The target is a DUF1811 family protein from Virgibacillus: MAHPYKRYSIEQLQAEEELLREKLQKAEALGQRNYIAVHRRKIEIVRSYMLDASAFRPGDMRELKEDHEHYFKIDEVSGVVAWGHRIHKGNHETSGEREAVLLDLLGEKSK

The starting nanobody, numbered sequentially along its chain, is: DVQLVESGGGLVQPGGSLRLSCAASESIDFAYLMAWYRQGPGEQRELVAVITGDGSTGYADSVKGRFTISRDNAKNMVYLLMSNLRPEDTAVYYCNRFDEDPWGQGTQVTVSS

Predicted structure:
């Protein structure tokens, strides 16, 4: 079964992101909170497909774009998702359960 | 709006199997991630399994090798096949478009020794 975004060229992914950002702007202007959330998630997915997944490796400590108190320590990458745990920056404690994060939500490697 | 309805839960003995189903109210985009979560008594909701639109899967360590997530986009269905169930798998199970509001009511799985 073919997956649409996996088969998109980078140019097609960029065009899809542009369309989704237009939809997001319209949803924001109309105060449509559910549509805002949906369009934001779709943009994150599209952007994750633009990334080179092989650049994200088990053992990486990554910044999180939406959580500045933790790093994300990757233990597995599957498709456009990294699995791992949050690590508190201040005390280096592992925080919470193992979770999955879209690659677009990860920032630069620590160190 | 996509509505997701979980079903297939129940009471099962340790070592047993269950197949959970997640029905979507409208067509699921191939680009969407679909996931199963669970929440045990007094615990935070945790991610159990994920499946991408291209069919790649990932699992929490506690269920890897025992649970299988799958999807049938033509039928707007996502499934979780649970095998070799343990008492610690007791939880309300939810499907979701990767941690997006709103959440469904979930389906209760109880594994009793």
């Amino acid at each position: 079964m073919a997956h649409p975004y996996k088969r998109y060229s980078i140019e097609q992914l960029q065009a899809e992101e542009e369309l989704l950002r237009e939809k997001l702007q319209k949803a924001e202007a109309l105060g449509q909170r559910n549509y805002i959330a949906v369009h934001r998630r779709k943009i994150e997915i599209v952007r994750s497909y633009m990334l080179d997944a092989s650049a994200f490796r088990p053992g990486d400590m990554r910044e999180l774009k939406e959580d500045h108190e933790h790093y994300f320590k990757i233990d597995e990458v599957s498709g456009v998702v990294a699995w791992g745990h949050r690590i508190h920056k201040g005390n280096h404690e592992t925080s919470g359960e193992r979770e999955a994060v879209l690659l677009d939500l990860l920032g630069e490697k620590s160190k | 709006d996509v509505q997701l309805v979980e079903s297939g839960g129940g009471l099962v003995q340790p070592g047993g199997s269950l197949r959970l189903s997640c029905a979507a109210s409208e067509s699921i985009d191939f680009a969407y991630l679909m996931a199963w979560y669970r929440q045990g008594p007094g615990e935070q909701r945790e991610l159990v399994a994920v499946i991408t639109g291209d069919g790649s899967t990932g699992y929490a360590d506690s269920v890897k090798g025992r649970f299988t997530i799958s999807r049938d986009n033509a039928k707007n269905m996502v499934y979780l096949l649970m095998s070799n169930l343990r008492p610690e798998d007791t939880a309300v199970y939810y499907c979701n478009r990767f941690d997006e509001d709103p959440w469904g009511q979930g389906t209760q799985v109880t594994v009793s020794s």

Every structure and binding effect here is a computed prediction, not a measurement.

## Design 1

The binder's D54, in CDR2, forms a salt bridge with target K6, while its CDR3 residue D99 grazes target R41. Might D54→E + D99→E be expected to bind more poorly?

Yes, poorer binding is expected, so the starting nanobody remains the reference. The variant has no reliable placement, but keeping both charges is apparently not enough.

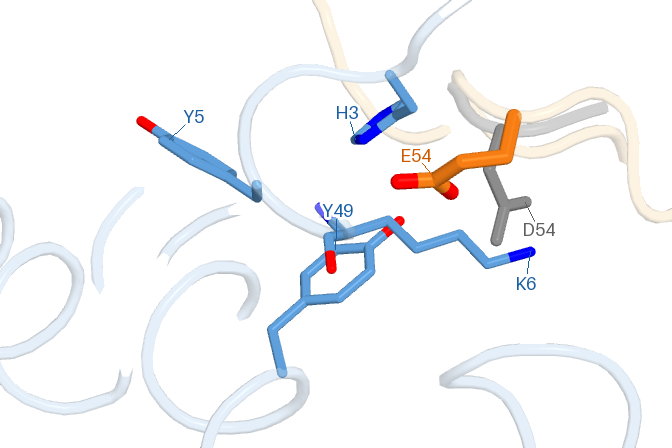
D54→E overlaid on the reference pose, with the old side chain gray, the new one orange and target H3, Y5, K6 and Y49 blue. In every panel, a dashed line is a polar contact in that particular model; only those that persist from model to model count as bonds in the text.

## Design 2

Is there any binding benefit from D54→N + Y59→W, which alters the partner of target K6 and a CDR2 residue with a backbone hydrogen bond to target R98?

None; it is a predicted liability. Asparagine cannot form a salt bridge, which may matter, though the new contacts are uncertain.

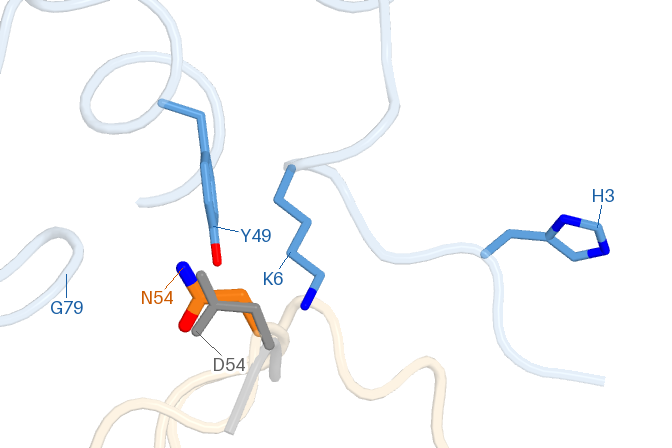
D54→N beside target H3, K6, Y49 and G79.

## Design 3

Binder A31 and E100 rest against target Y5 and R41 respectively, binder G58 skims target S78 and W83, and binder Y59 bonds to target R98. Does A31→V + G58→V + Y59→N + E100→G sort as stronger, weaker or unchanged?

Weaker, by prediction. Without a dependable pose, no single mutation can be blamed.

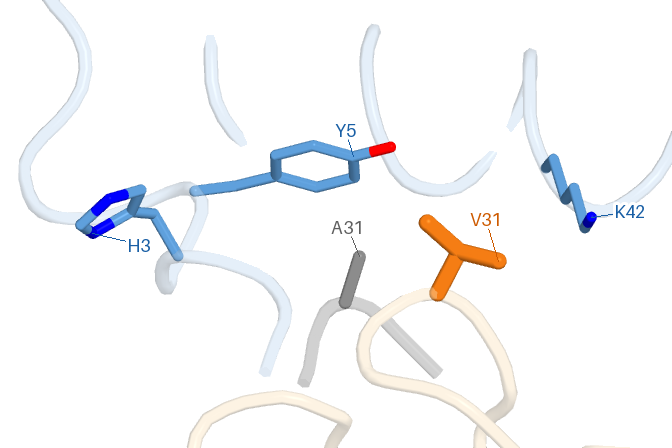
A31→V beside target H3, Y5 and K42.

## Design 4

In CDR1, A31 touches target Y5 and L33 touches target L102. Should I prioritize A31→G + L33→Y?

No, predicted binding falls. Glycine may loosen the loop and tyrosine may crowd a hydrophobic contact, but the structure is too uncertain to tell.

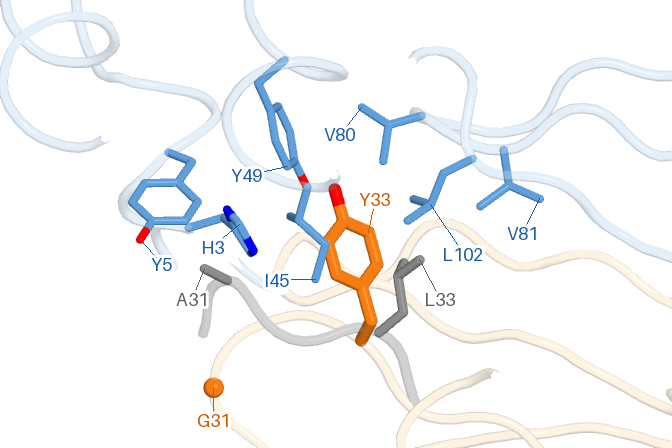
A31→G + L33→Y overlaid on the reference pose, near target Y5, I45 and L102.

## Design 5

Binder L33 meets target L102, binder D54 pairs with target K6, and binder S56 brushes target S78 and G79. Might L33→F + D54→A + S56→T bind more poorly?

Yes, that is the prediction. No clear binding mode emerges, so added bulk and lost charge are only possible causes.

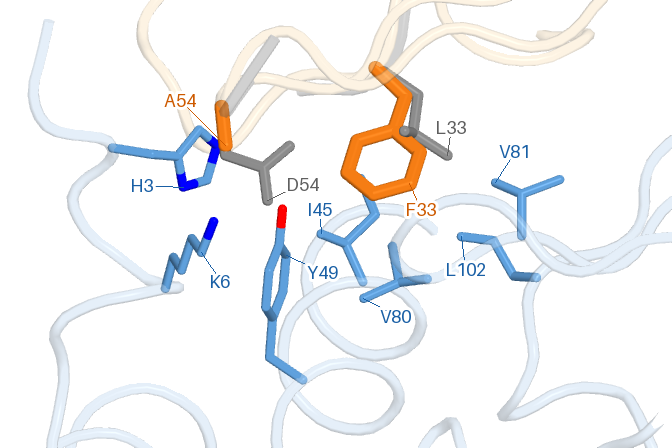
L33→F + D54→A overlaid on the reference pose, near target K6, I45 and L102.

## Design 6

The binder's G53 just reaches target Y49, next to the salt bridge with target K6. Does G53→S + D54→F bring any benefit?

None; modelled binding worsens, and the placement is unresolved. This stretch of CDR2 may tolerate larger side chains poorly.

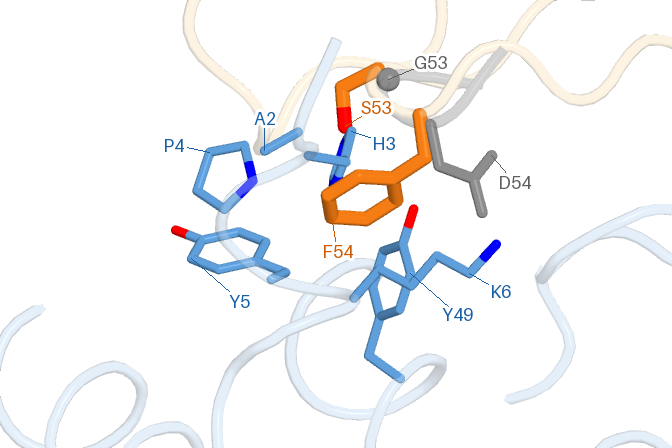
G53→S + D54→F overlaid on the reference pose, near target Y5, K6 and Y49.

## Design 7

Binder G53, D54 and S56 lie by target Y49, K6 and S78 respectively. In CDR3, F98 contacts target A100 and L102 and has a backbone hydrogen bond to target R41. Which bin suits G53→V + D54→L + S56→H + F98→Q: stronger, weaker or no change?

A weaker predicted binder. Polar glutamine plausibly sacrifices hydrophobic packing, though there is no trustworthy pose to check.

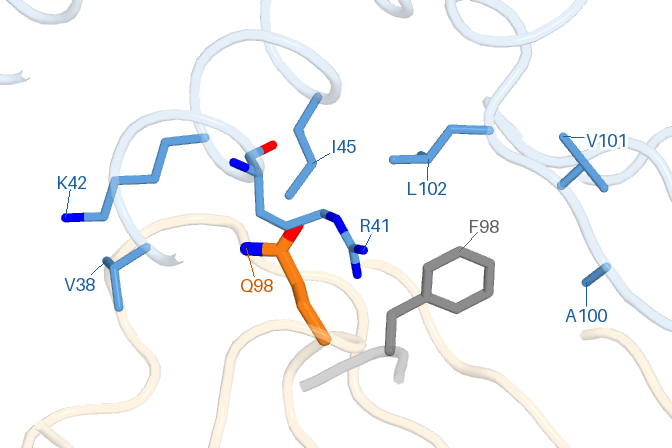
F98→Q overlaid on the reference pose, near target R41, A100 and L102.

## Design 8

The binder's Y32 lies against target K42, and its S56 has only glancing contact with target S78 and G79. Should Y32→D + S56→H be a priority?

Yes, predicted binding rises, and this becomes the reference. D32 forms a salt bridge with target K42, while H56 settles onto target S78 and G79. Binder D54 gains a backbone hydrogen bond to target Y49, though binder D61 loses its salt bridge with target R98. Charge pairing, fuller packing or both could explain the gain.

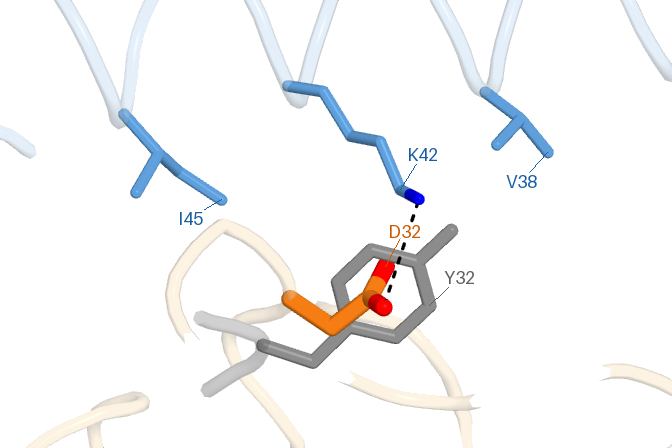
Y32→D beside target V38, K42 and I45.

## Design 9

Binder A31 now touches target K42, binder T52 skims target Y49, S78, V80 and V81, and binder T57 has a backbone hydrogen bond to target S78. Might A31→D + T52→W + T57→S bind more poorly?

Yes, far poorer binding is expected. The complex is unresolved, but tryptophan may be too large for threonine's space.

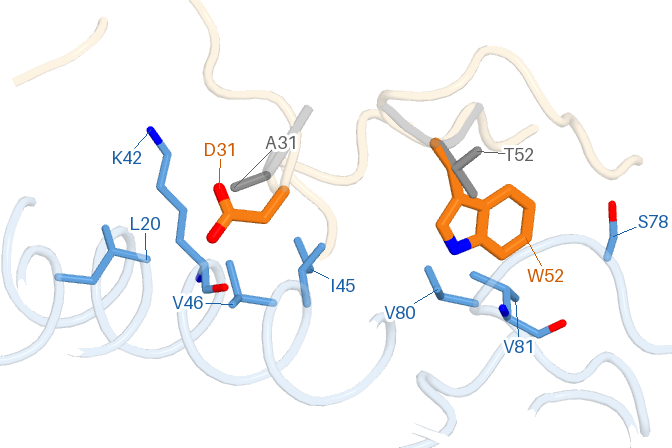
A31→D + T52→W overlaid on the reference pose, near target K42, S78 and V80.

## Design 10

In CDR1, E26 hydrogen-bonds to target Y35, and F30 nestles among target Y8, L13, E16 and Y49. Is anything gained from E26→D + F30→E?

No predicted benefit or harm, so the reference stays. The shorter D26 loses steady contact, and E30 touches target P4. Binder D61 regains its salt bridge with target R98 and binder P102 meets target N34, perhaps offsetting the losses.

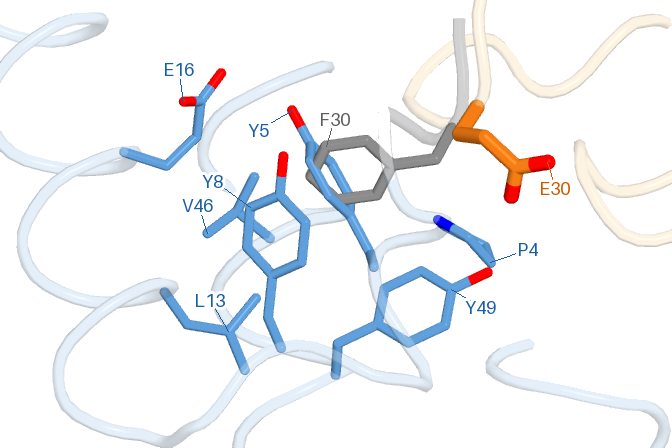
F30→E beside target P4, Y8, L13, E16 and Y49.

## Design 11

Binder D29 sits near the like-charged target E16, and binder F30 against target Y8 and Y49. Binder L33 contacts target I45 and L102, while binder G53 has a backbone hydrogen bond to target Y49. Is D29→Y + F30→L + L33→I + G53→S stronger, weaker or unchanged?

Much weaker, as computed. There are no reliable contacts to explain the drop.

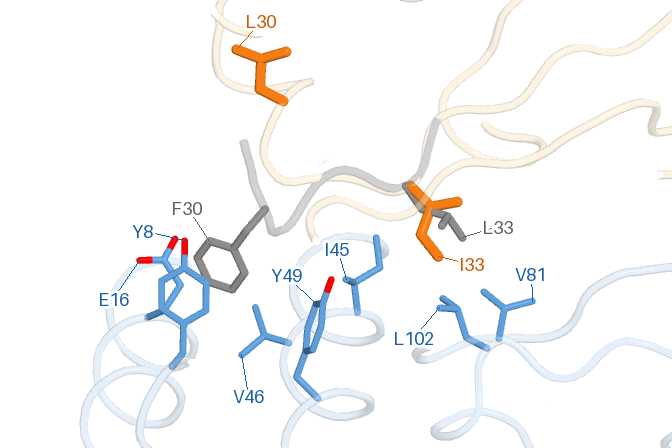
F30→L + L33→I overlaid on the reference pose, near target Y8, I45, Y49 and L102.

## Design 12

Binder D32 pairs with target K42, and binder Y59 bonds to target R98. In CDR3, R97 touches target V38 close to that same lysine, and P102 grazes target N34. Should I prioritize D32→Q + Y59→W + R97→W + P102→Y?

No, predicted binding falls sharply. Three larger aromatics may be hard to accommodate, although the geometry is uncertain.

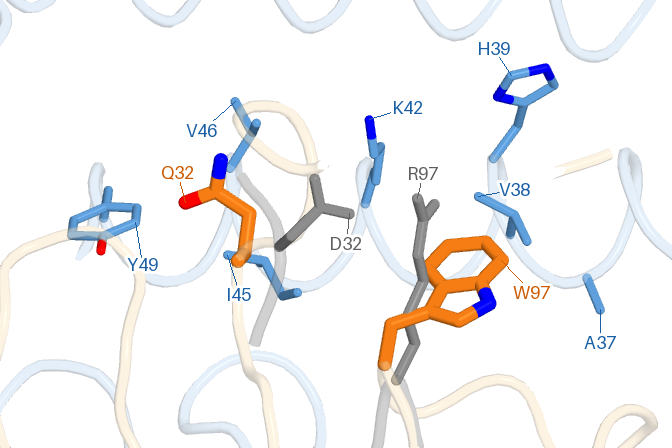
D32→Q + R97→W overlaid on the reference pose, near target V38 and K42.

## Design 13

Binder A31 touches target K42, binder Y59 bonds to target R98, and binder D99 hardly reaches target R41. Might A31→L + Y59→F + D99→R bind more poorly?

No; it is predicted to bind far better and becomes the reference. L31 reaches E16 and V46 on the target's helices, and F59 keeps the backbone bond, which needs no hydroxyl. R99 forms a salt bridge with target E66 and, despite the like charge, lies against target R41 with a backbone hydrogen bond. Leucine's added packing plausibly helps, but no mutation is isolated.

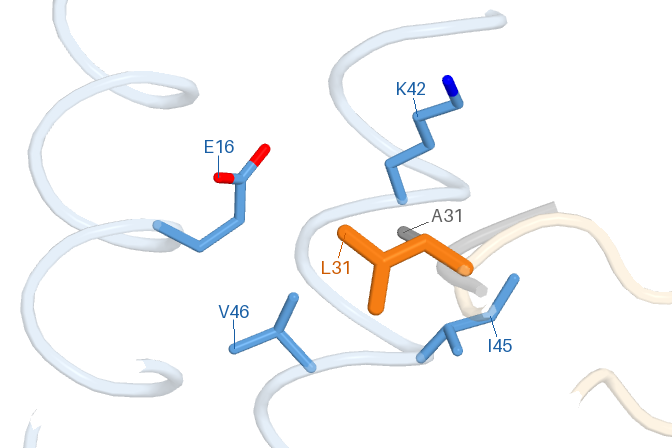
A31→L beside target E16, K42, I45 and V46.

## Design 14

Binder L33 contacts target I45 and V80, and binder R99 engages target R41 and E66. Binder G55 brushes target Y5, as binder E100 does target V38 and R41. Is there any benefit from L33→I + G55→L + R99→S + E100→S?

Yes, a predicted benefit, making this the reference. I33 stays on target I45, L55 has no steady partner, and both serines touch the target only lightly. The gain may be indirect: binder V2 and E26 now engage target Y35, and binder D29 pairs with target K42, although binder K64 loses its salt bridge with target E76.

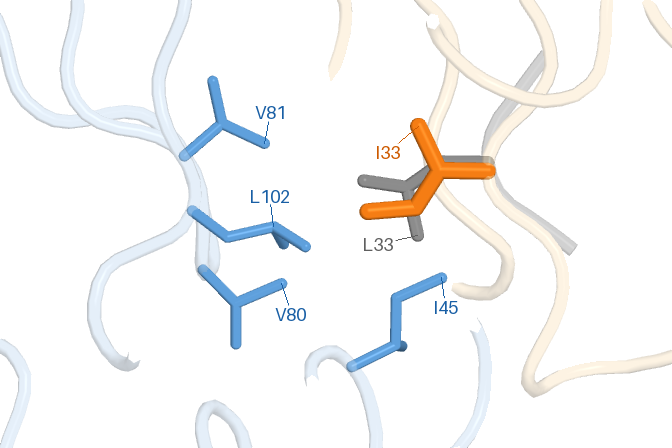
L33→I beside target I45, V80, V81 and L102.

## Design 15

Binder D32 pairs with target K42, binder G58 skims target W83, and binder P102 rests on target N34. Where does D32→Y + G58→E + P102→Y belong: stronger, weaker or no change?

Far weaker, in the prediction. The nanobody binds differently, with Y32 on target H3, E58 paired with target R33, and Y102 unengaged. Losing a salt bridge and placing a charge beside target W83 may both disfavor the earlier pose.

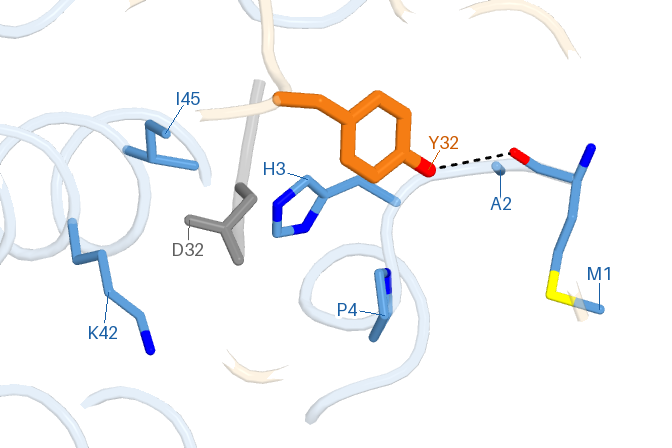
D32→Y with target H3, K42 and I45.

## Design 16

Binder F30 lies among target Y5, R7, Y8 and Y49. Binder L55 is unengaged, while G58 and S99 graze target W83 and R41 respectively. Does F30→M + L55→W + G58→F + S99→Y deserve priority?

No, predicted binding drops steeply. M30 keeps only target Y5 and Y8, W55 meets target Y5, F58 meets target W83, and Y99 adds little. Binder L47 leaves target A100 and binder F59 loses its bond to target R98, suggesting that bulk at position 58 pries this edge away.

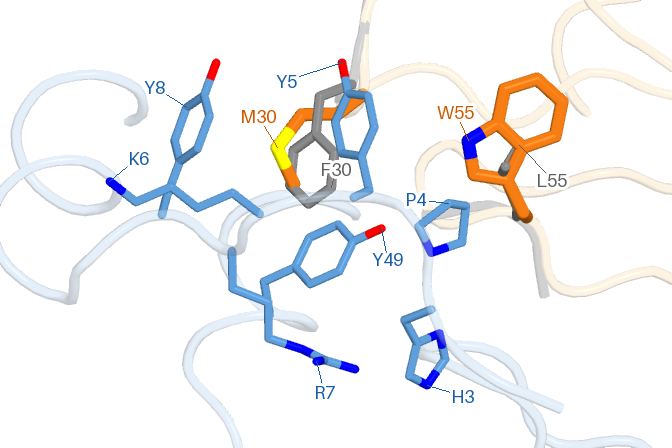
F30→M + L55→W beside target Y5, R7, Y8 and Y49.

## Design 17

Binder L31 contacts target E16, V46 and Y49. In CDR2, H56 covers target S78 and G79, G58 skims target W83, and F59 bonds to target R98. Might L31→G + H56→S + G58→Y + F59→Y bind more poorly?

Yes, much poorer binding is expected. The pose shifts, G31 and S56 lose contact, and Y58 presses on target S78 and W83 while Y59 lacks the backbone bond. Lost packing and crowding at position 58 may both contribute.

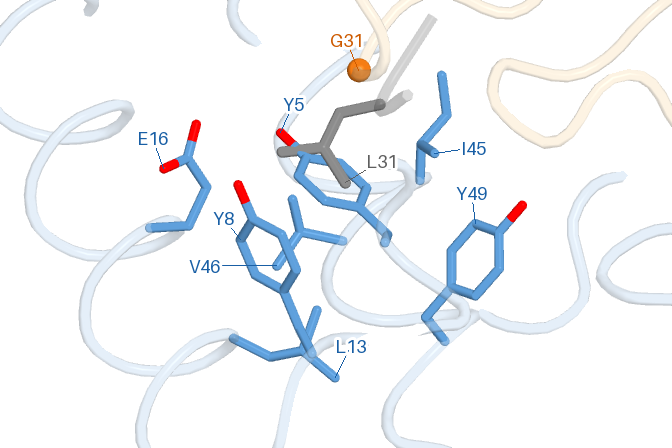
L31→G beside target E16, V46 and Y49.

## Design 18

Binder L31 sits on target E16, V46 and Y49, binder F59 bonds to target R98, and binder S100 brushes target A37 and R41. Does L31→N + F59→L + S100→M offer any benefit?

None; it is a large predicted liability. N31 hydrogen-bonds to the backbone of target Y5, L59 keeps its bond, and M100 lies along target A37, V38 and R41. Binder contacts with target Y35 and Y8 are lost, perhaps because polar asparagine no longer anchors CDR1 on the helices.

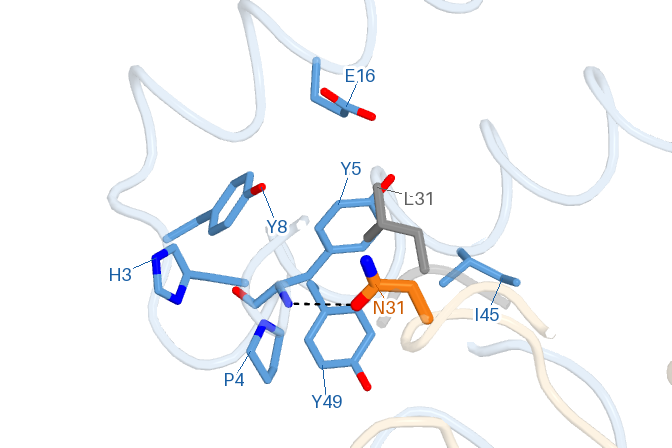
L31→N beside target Y5, Y8, E16 and Y49.

## Design 19

Binder D32 pairs with target K42, binder L55 has no lasting contact, and binder S99 grazes target R41. Does D32→Q + L55→M + S99→D sort as stronger, weaker or unchanged?

About unchanged in predicted binding, so the reference stays. The pose differs, and none of the new residues holds a steady contact. The contacts do not explain why losing the salt bridge is tolerated.

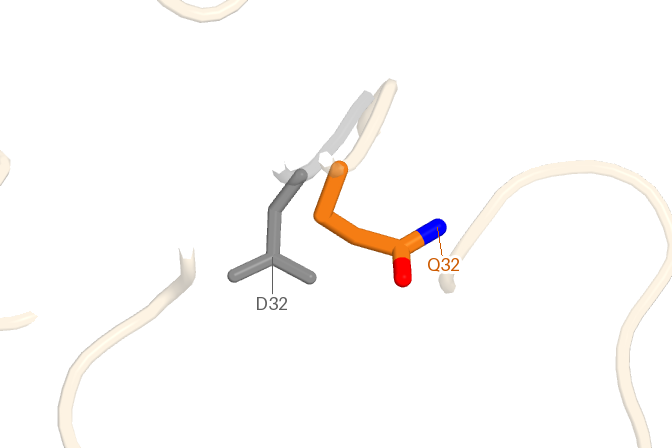
D32→Q, with the reference binder overlaid on the new pose and no target residue close enough to draw.

## What does this target want from a binder?

Design 14 is the best overall, with a confidently modelled interface and far better predicted binding than the start: DVQLVESGGGLVQPGGSLRLSCAASESIDFLDIMAWYRQGPGEQRELVAVITGDLHTGFADSVKGRFTISRDNAKNMVYLLMSNLRPEDTAVYYCNRFSSDPWGQGTQVTVSS

It carries A31→L + Y32→D + L33→I + G55→L + S56→H + Y59→F + D99→S + E100→S.

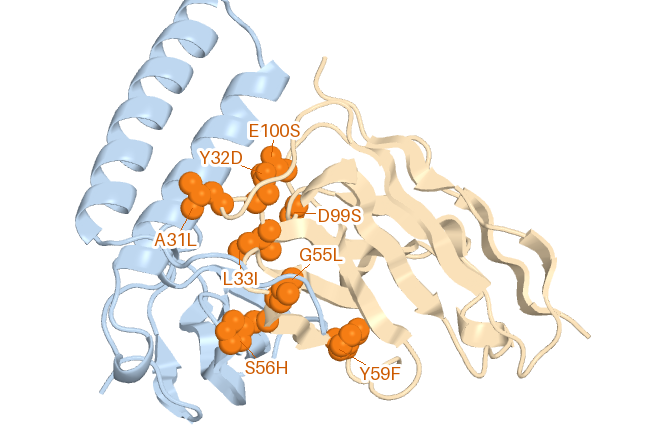
The final complex, with the target pale blue, the binder pale orange and side chains changed from the start as orange spheres.

The predictions favor a CDR1 that lays hydrophobic side chains on the target's helices: L31 on target V46 and Y49, and I33 on target I45. The acidic binder residues D29 and D32 complement target K42, and binder F30 covers target Y5 and Y8, although D32 and F30 are each replaced in one design without net cost.

Along the target's strands, the favored pose puts nonpolar binder L47 and V50 on target W83, binder F98 on target V81, A100 and L102, and binder H56 on target S78. Backbone hydrogen bonds join binder T57 and F59 to target S78 and R98.

The predictions disfavor designs with glycine or a polar residue at binder position 31, anything larger than glycine at 53 or 58, or a replacement for D54, which ends up bonded to target Y49. Because these mutations always come with others, each preference remains an inference.